# Editing an antibody Fv against Psb28

Our target was the Photosystem II assembly factor Psb28.

Target sequence: MGAMAEIQFIRGINEEVVPDVRLTRARDGSSGQAMFYFDNPKIVQEGNLEVTGMYMVDEEGEIVTRDVNAKFINGQPVAIEATYTMRSPQEWDRFIRFMDRYAASHGLGFQKSENS

Starting Fv, numbered sequentially along each chain: VH: EVQLQESGPSLVKPSQTLSLTCSVTGDELLLDFQSWIRKFPGNKLEYMGYISMLDTIYYHPSLKSRISITRDTSKNQHYLQLSSVTTEDTATYYCANLGSGYWGEGTLVTVSA VL: DIVLTQSPATLSVTPGDSVSLSCRASQSVKSYLHWYQQKSHESPRLLIKYAKKLVSGIPSRFSGSGSGTDFTLSINSVETEDFGMYFCQQVYSQTWTFGGGTKLEIK

Folding the sequences together gives this model.
């Protein structure tokens, strides 16, 4: 494990590029979504594009999303976008604990907005 | 846009407690940690600490016996208290969300008899 | 604590010169280093995040490089509005320390 929390595209290998993160949450708190944008992440730089998931790992275990897509410009991979959908307040609270730990050791500020 | 604004006294006597408020306004909800930074005469910056939205707190070790950072989410405010101040605590105090790059305007606090 | 050492302390240049400012960490911070500009009577402004990512709205004459312990902020063709203080900040550990700063001043 890293110091507090890490993001991995391959289990056991930390992605060192810090993503831009946008959070949305339903007004009643019943659901939410986190969208991650990794600009030229290390796994893309190393030419490994067979990424099938994103693992968010901390002291409580791991959170997994399979909604992970490479982005291309002029046929060259330049980014990874990942989406994590939360379907309960409990999943939201768990994700926020991960993000708090991750942000503290990676200097991440994130934006939160509400969708009506 | 998010705006941060510091408020509190500009003059504090030695041995007293310095109390500052950061008010956050705007149409975007930022940020998981709300930080205090100060700039001393001579342009040195010191990161003082933060409070997260989960009330996780970090204080710089040199300040941990004298500092308290708290928040009131209903008012979108967070607070700095620094006890037992001396003239060496004279500085411009900023609240900030450092990862996003939002900083308040800063407030000069002078500690003198 | 991770110590960040900035050099030079003062850099005197003529507008149009290109310059490089150094930040050296006492231990590896990987790429978790930010650069700020602070002009007189203003709040710090974030220029570069994560060693080399230019912040939206910052002129392209600013760039960052380095990783680990050695980092550089470069300004290609300094303009009169660029004079002021420049600070690096590590965000690798919770302490989030700042360097001592470099003053960029007109010659």
């Amino acid at each position: 494990m890293g110091a507090m929390a890490e993001i991995q595209f391959i289990r056991g290998i930390n992605e060192e590029v810090v993503p831009d993160v946008r959070l949305t949450r339903a007004r009643d708190g019943s659901s939410g979504q986190a969208m991650f944008y990794f600009d030229n992440p290390k796994i893309v730089q190393e030419g490994n594009l067979e990424v099938t998931g994103m693992y968010m790992v901390d002291e409580e275990g791991e959170i997994v999303t399979r909604d992970v897509n490479a982005k291309f410009i002029n046929g060259q991979p330049v980014a990874i976008e990942a989406t994590y959908t939360m379907r309960s307040p409990q999943e939201w609270d768990r994700f926020i604990r991960f993000m708090d730990r991750y942000a503290a050791s990676h200097g991440l500020g994130f934006q939160k907005s509400e969708n009506s | 846009e998010v705006q941060l604004q510091e408020s509190g006294p500009s003059l504090v006597k030695p041995s007293q407690t310095l109390s500052l408020t950061c008010s956050v306004t705007g149409d975007e909800l930022l940020l998981d940690f709300q930080s205090w930074i100060r700039k001393f005469p001579g342009n040195k910056l010191e990161y003082m600490g933060y409070i997260s939205m989960l009330d996780t707190i970090y204080y710089h070790p040199s300040l941990k016996s004298r500092i308290s950072i708290t928040r009131d989410t209903s008012k979108n405010q967070h607070y700095l208290q620094l006890s037992s101040v001396t003239t060496e605590d004279t500085a411009t105090y900023y609240c900030a969300n450092l990862g996003s790059g939002y900083w308040g305007e800063g407030t000069l606090v002078t500690v003198s008899a | 604590d991770i110590v960040l050492t900035q050099s030079p302390a003062t850099l005197s240049v003529t507008p149009g010169d290109s310059v490089s400012l150094s930040c050296r960490a006492s231990q590896s911070v990987k790429s978790y280093l930010h650069w700020y500009q602070q002009k007189s009577h203003e709040s710090p402004r974030l220029l570069i995040k994560y060693a080399k990512k230019l912040v939206s709205g910052i002129p392209s004459r600013f760039s960052g490089s380095g990783s680990g312990t050695d980092f550089t902020l470069s300004i290609n063709s300094v303009e009169t509005e660029d004079f002021g203080m420049y600070f690096c900040q590590q965000v690798y550990s919770q302490t989030w320390t700042f360097g001592g700063g470099t003053k960029l001043e007109i010659k």

Every structure and binding outcome here was predicted by computation, and none was measured.

## 1. VL positions 92 and 94

We began in VL CDR3, with Y to L at position 92 and Q to I at position 94. The old residues only grazed a target helix, at S105 and A104 respectively.

Computed binding went down, and the starting design remained the current lead. The variant had no reliable pose, and such faint original contacts did not explain the loss.

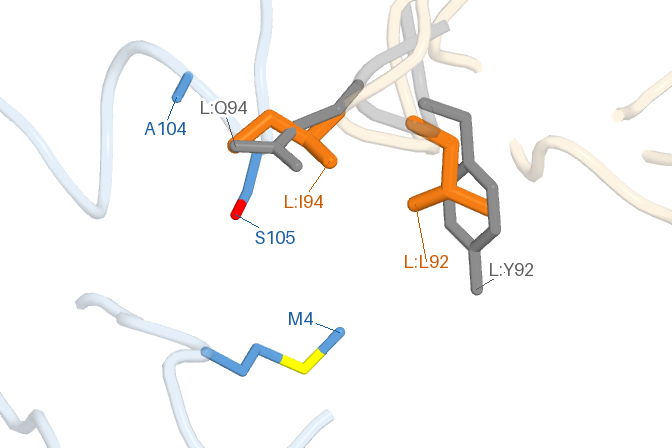
VL Y to L at position 92 and Q to I at position 94, with old side chains gray, new ones orange, and target M4, A104 and S105 blue. These views use one predicted model apiece and draw its polar contacts as dashes; the discussion ignores those that don't recur across predictions.

## 2. VL position 30

Next came K to R at position 30 in VL CDR1, where lysine formed a salt bridge with target E16.

This variant was expected to be a stronger binder and became the current lead. Arginine paired instead with E6, on a target strand. Its longer reach may have suited that acid, though trading salt bridges did not clearly account for the gain.

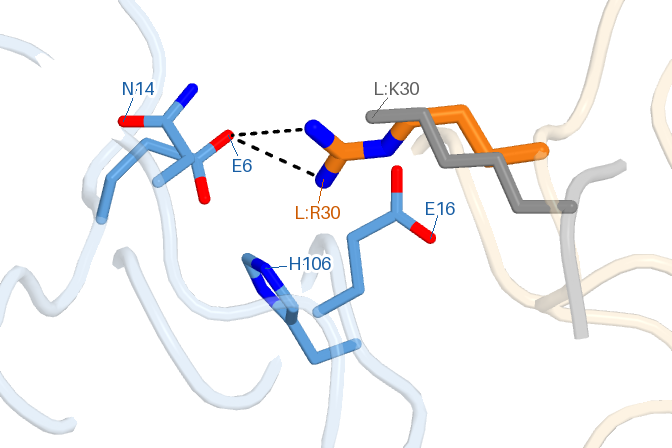
VL K to R at position 30, with target E6, N14, E16 and H106.

## 3. VH positions 53, 54 and 56

Over in VH CDR2, three edits came together: M to Y at position 53, L to Q at position 54 and T to K at position 56. The methionine lay against target I96 and F110, the leucine covered target I96, R97 and D100, and the threonine hydrogen-bonded to that same D100.

Computed binding fell sharply, so none was kept. No dependable pose emerged. Disturbed nonpolar packing or a lost hydrogen bond could have been responsible, but we could not separate the edits.

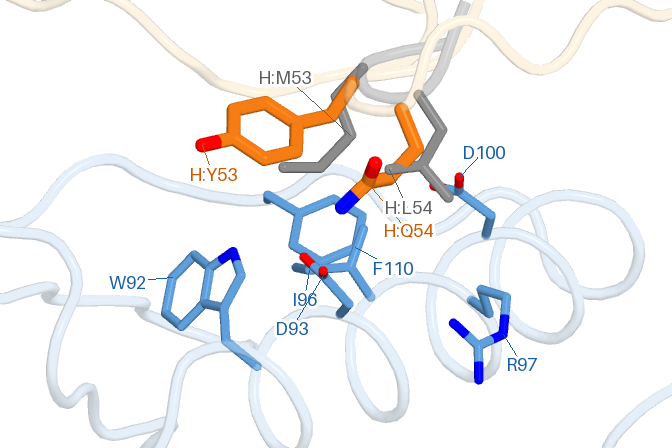
VH M to Y at position 53 and L to Q at position 54, near target I96, R97, D100 and F110.

## 4. VH position 28

What about E to P at position 28 in VH CDR1? The glutamate made a hydrogen bond to target Q111.

The result was expected to be a much weaker binder, and the current lead stood. Its placement was uncertain. Proline could not supply glutamate's polar group, and its ring may also have distorted the loop.

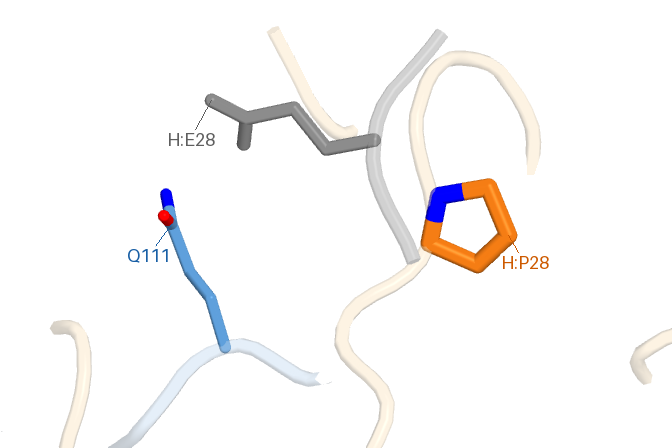
VH E to P at position 28, laid onto the earlier design's pose beside target Q111.

## 5. VH positions 53 and 99, VL position 50

This variant combined M to L at position 53 and G to N at position 99 in VH with Y to T at position 50 in VL. VH M53 rested on target I96 and F110, while VH G99 skimmed target G107, L108 and G109. VL Y50 leaned on target V18 and hydrogen-bonded to the target backbone at H106 and G107.

Computed binding went down steeply, and the edits were dropped. The complex could not be modelled with confidence. Losing the tyrosine or crowding the glycine's site were both plausible causes.

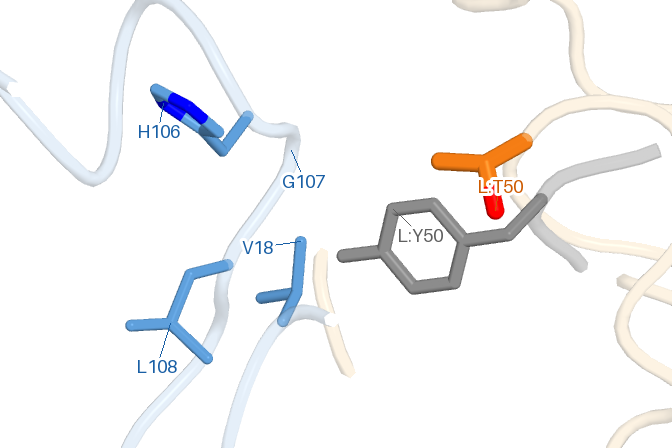
VL Y to T at position 50, overlaid on the earlier design's pose with target V18, H106, G107 and L108.

## 6. VL position 50

Then came Y to F at position 50 in VL. This kept the ring that met target V18 and removed the hydroxyl, at a residue bonded to the backbone of target H106 and G107.

The variant was expected to be a far weaker binder, so tyrosine stayed. There was no trustworthy pose to inspect, but with only an oxygen removed, the likely lesson was that the hydroxyl anchored the Fv to the target backbone.

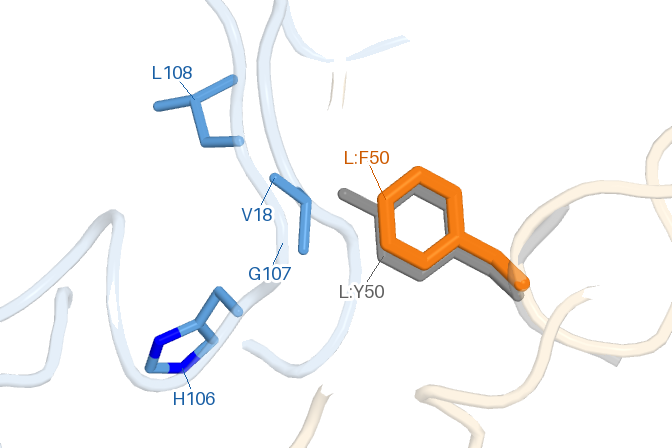
VL Y to F at position 50, set onto the earlier design's pose with target V18, H106, G107 and L108.

## 7. VL positions 30 and 94

Still in VL, we had R to Q at position 30 and Q to F at position 94. The arginine held a salt bridge to target E6, and the original glutamine just reached target A104.

Down went computed binding, by a large margin, and neither edit survived. Without a credible pose, we could only suspect the lost charge, a bulky ring beside the target helix, or both.

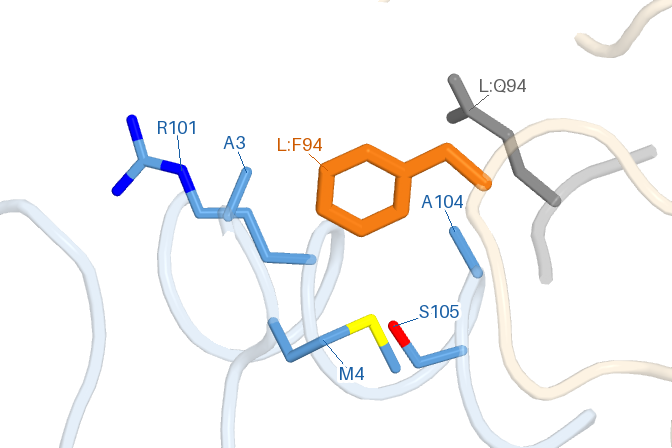
VL Q to F at position 94, with target M4, R101, A104 and S105.

## 8. VH position 52

Back in VH CDR2, the edit was S to G at position 52. Serine hydrogen-bonded to target D100.

A much weaker binder was expected, and the current lead was unchanged. The pose was unresolved. Glycine has no hydroxyl to offer the acid, and it may also have loosened a loop that sat against the target helix.

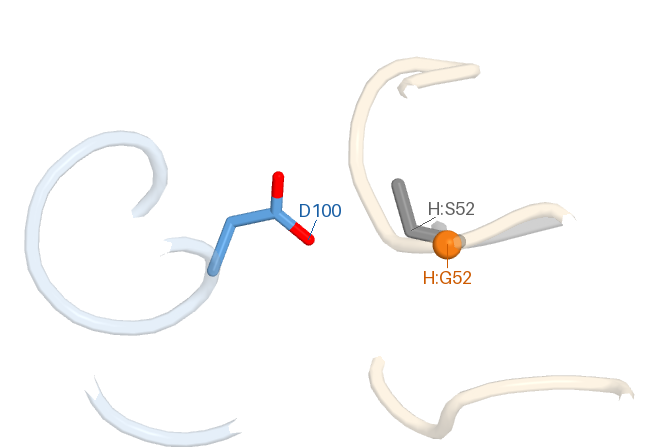
VH S to G at position 52, beside target D100.

## 9. VL position 92

Here Y to L at position 92 in VL returned on its own. In the current lead, the tyrosine lightly brushed target M4 and S105.

Computed binding went down, and the edit was set aside. Leucine still brushed target S105, but VL V91 lost its packing against target H106, and VL W96 lost its hydrogen bond to the backbone of target A104. The tyrosine probably helped hold its neighbours in position.

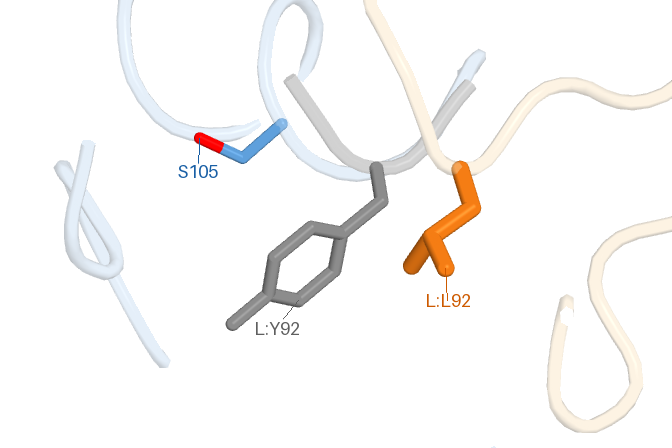
VL Y to L at position 92, beside target S105.

## 10. VH position 29, VL position 50

This variant paired L to H at position 29 in VH with Y to V at position 50 in VL. The leucine lay along target K112, and the tyrosine engaged target V18 and the backbone of target H106 and G107.

Computed binding dropped a long way, leaving the current lead in place. No pose was convincing. Valine lacks tyrosine's ring and hydroxyl, which fitted the earlier losses at that site, although the histidine may have contributed.

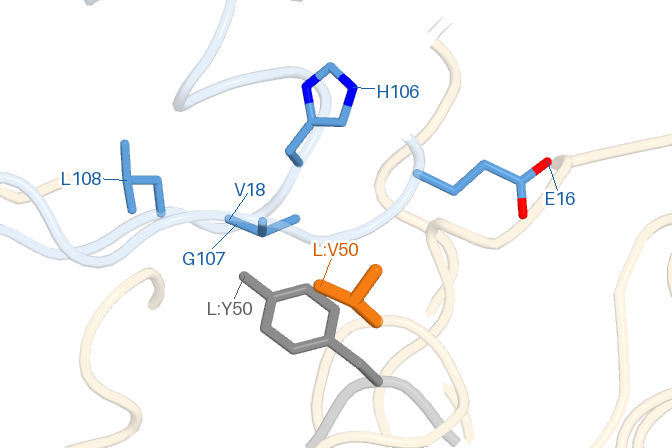
VL Y to V at position 50, with target E16, V18, H106 and G107.

## 11. VH position 32, VL position 96

The next pair was D to N at position 32 in VH CDR1 and W to Y at position 96 in VL CDR3. The aspartate scarcely met target F110. The tryptophan sat against target A104 and G107, with a hydrogen bond to the A104 backbone.

Computed binding went up, and both edits entered the current lead. VH N32 now hydrogen-bonded to the backbone of target F110. VL Y96 kept the backbone bond without tryptophan's packing, and VL V91 lost its packing against target H106. A neutral amide, able to donate a hydrogen bond, may have suited the target loop better than an acid, but neither edit was tested alone.

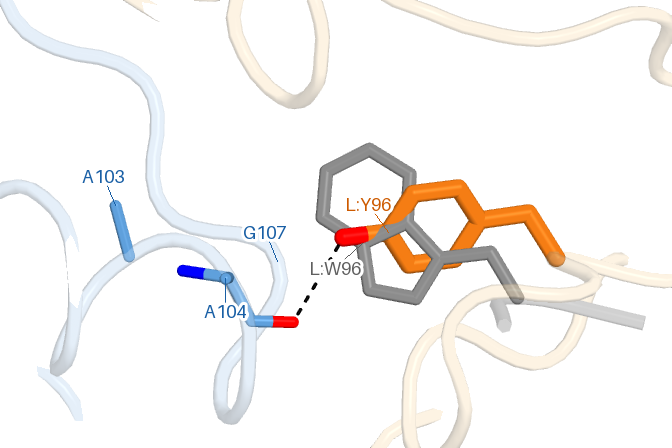
VL W to Y at position 96, with target A103, A104 and G107.

## 12. VH position 31, VL positions 53 and 96

We then saw L to F at position 31 in VH, alongside K to N at position 53 and Y to M at position 96 in VL. The leucine made glancing contact with target L23 and F110, the lysine formed a salt bridge with target D20, and the tyrosine bonded to the backbone of target A104.

The combination was expected to be a far weaker binder and was discarded. Its contacts could not be assigned reliably. Lost polar interactions or crowding by the new ring might have been to blame.

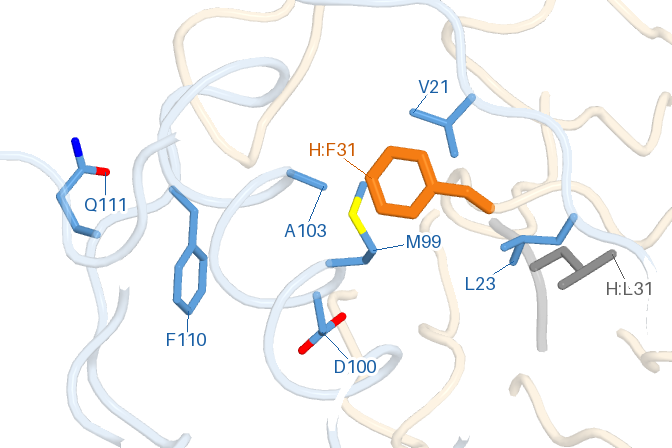
VH L to F at position 31, near target V21, L23, M99 and F110.

## 13. VL position 32

How about Y to W at position 32 in VL CDR1? Tyrosine nestled against target V18 and H106 and hydrogen-bonded to the backbone of target E16.

Computed binding rose, making this the current lead. Tryptophan kept the packing without the hydrogen bond, suggesting that this hydroxyl was dispensable. Across the interface, VH D27 and L29 gained backbone-to-backbone bonds with target E114 and K112 respectively, and VH E28 settled against target Q111. Meanwhile VH M53 left target I96 and F110. The gain may therefore have come from a shift of the whole Fv.

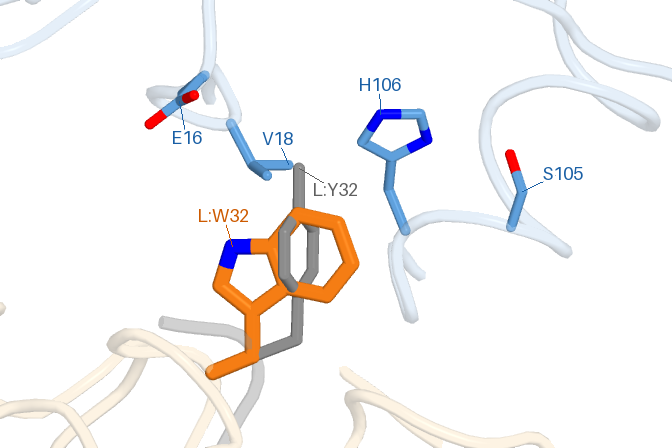
VL Y to W at position 32, with target E16, V18, S105 and H106.

## 14. VH position 54

Next was L to E at position 54 in VH, where leucine covered I96, R97 and D100 on the target helix.

This was expected to be a much weaker binder, so leucine remained. No clear pose was found. Although target R97 offered a positive charge, glutamate probably sacrificed nonpolar packing and was repelled by target D100.

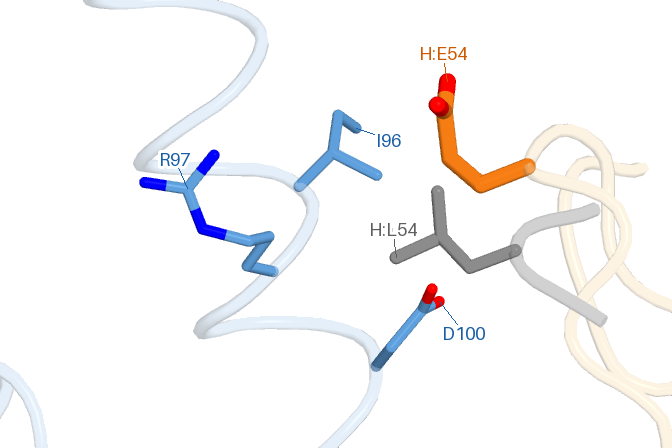
VH L to E at position 54, with target I96, R97 and D100.

## 15. VH position 100, VL positions 32 and 53

This variant joined S to N at position 100 in VH CDR3 with W to L at position 32 and K to R at position 53 in VL. The serine hardly reached target Q111, the tryptophan pressed against target V18 and H106, and the lysine paired with target D20.

A stronger binder was expected, and all three edits were carried forward. VH N100 lay against target G109, VL L32 retained target H106, and VL R53 kept the salt bridge while adding a hydrogen bond to the backbone of target V18.

Elsewhere, VH F33 gained packing with target D100, VH M53 with target I96, and VL V91 with target H106, while the contacts recently gained by VH residues 27 to 29 disappeared. Closer seating on the helix may have helped, though no single edit could claim the credit.

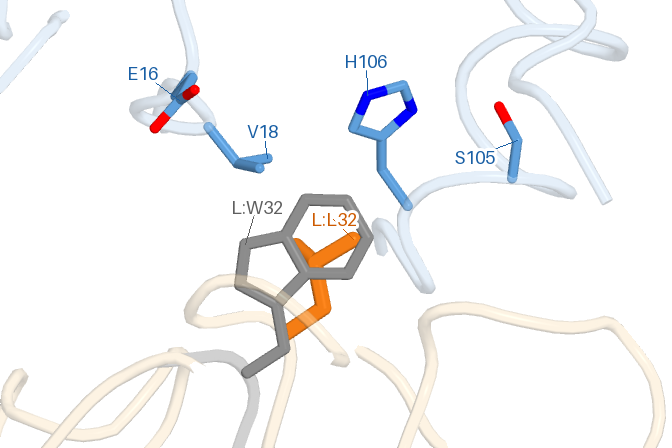
VL W to L at position 32, with target E16, V18, S105 and H106.

## 16. VL position 30

We returned to VL for R to S at position 30. Arginine now had both a salt bridge to target E6 and a hydrogen bond to the backbone of target E16.

Computed binding stayed about the same, and the current lead was retained. Serine made no persistent target contact. The contacts did not explain this tolerance, given arginine's earlier benefit; perhaps the intervening edits had made it less important.

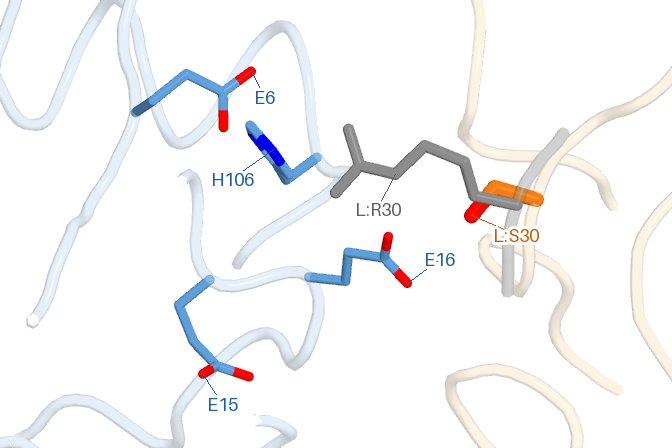
VL R to S at position 30, with target E6, E15, E16 and H106.

## 17. VH positions 29 and 33

In VH CDR1 came L to V at position 29 and F to L at position 33. The original leucine touched target K112, and the phenylalanine lay across target D100, A103 and A104.

The variant was expected to bind about as well as the current lead and was not adopted. VH V29 formed a backbone-to-backbone bond with target K112, and VH L33 moved against target G107 and L108. The new contacts may have roughly offset those lost.

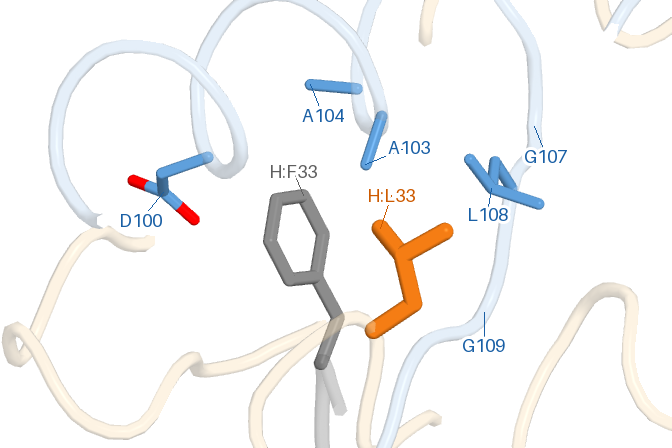
VH F to L at position 33, with target D100, A103, A104, G107 and L108.

## What the predictions favored

The best design was variant 15, expected to be a far stronger binder than the start. It carried the new residues N32 and N100 in VH, and R30, L32, R53 and Y96 in VL.

Final sequence: VH: EVQLQESGPSLVKPSQTLSLTCSVTGDELLLNFQSWIRKFPGNKLEYMGYISMLDTIYYHPSLKSRISITRDTSKNQHYLQLSSVTTEDTATYYCANLGNGYWGEGTLVTVSA VL: DIVLTQSPATLSVTPGDSVSLSCRASQSVRSLLHWYQQKSHESPRLLIKYAKRLVSGIPSRFSGSGSGTDFTLSINSVETEDFGMYFCQQVYSQTYTFGGGTKLEIK

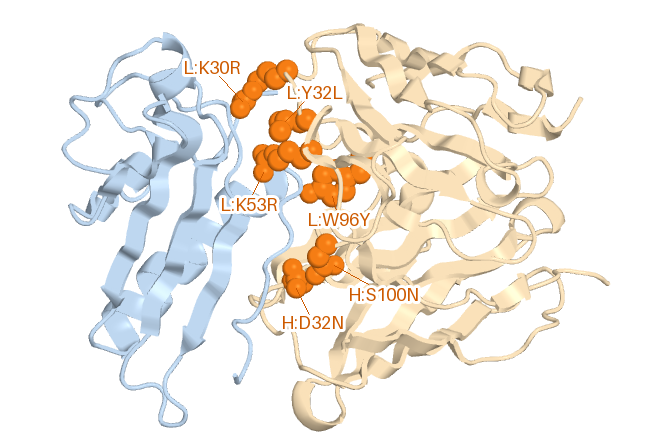
The whole final complex, with the target pale blue, the binder pale orange, and side chains that differ from the start as orange spheres.

So what did Psb28 want? Along the target helix, the predictions favored small hydroxyl side chains at VH 52 and 56 for target D100, with nonpolar residues at VH 53 and 54 over target I96. Single edits supported VH S52 and L54 most directly.

They also favored hydrogen bonds to the target's backbone, most clearly from VL Y50 to target H106 and G107. VH N32 at target F110, VL Y96 at target A104 and VL R53 at target V18 fitted that pattern, though they arrived in combined edits. Positive side chains at VL 49 and 53 matched target D20, and tyrosine at VL 92 seemed to support its loop.

There was room for variety at VL 32, where each residue tried met target H106, and, in the final design, at VL 30 and VH 29 and 33. What the predictions argued against was removing the hydroxyl at VL 50, or placing glycine at VH 52, an acid at VH 54, proline at VH 28 or leucine at VL 92.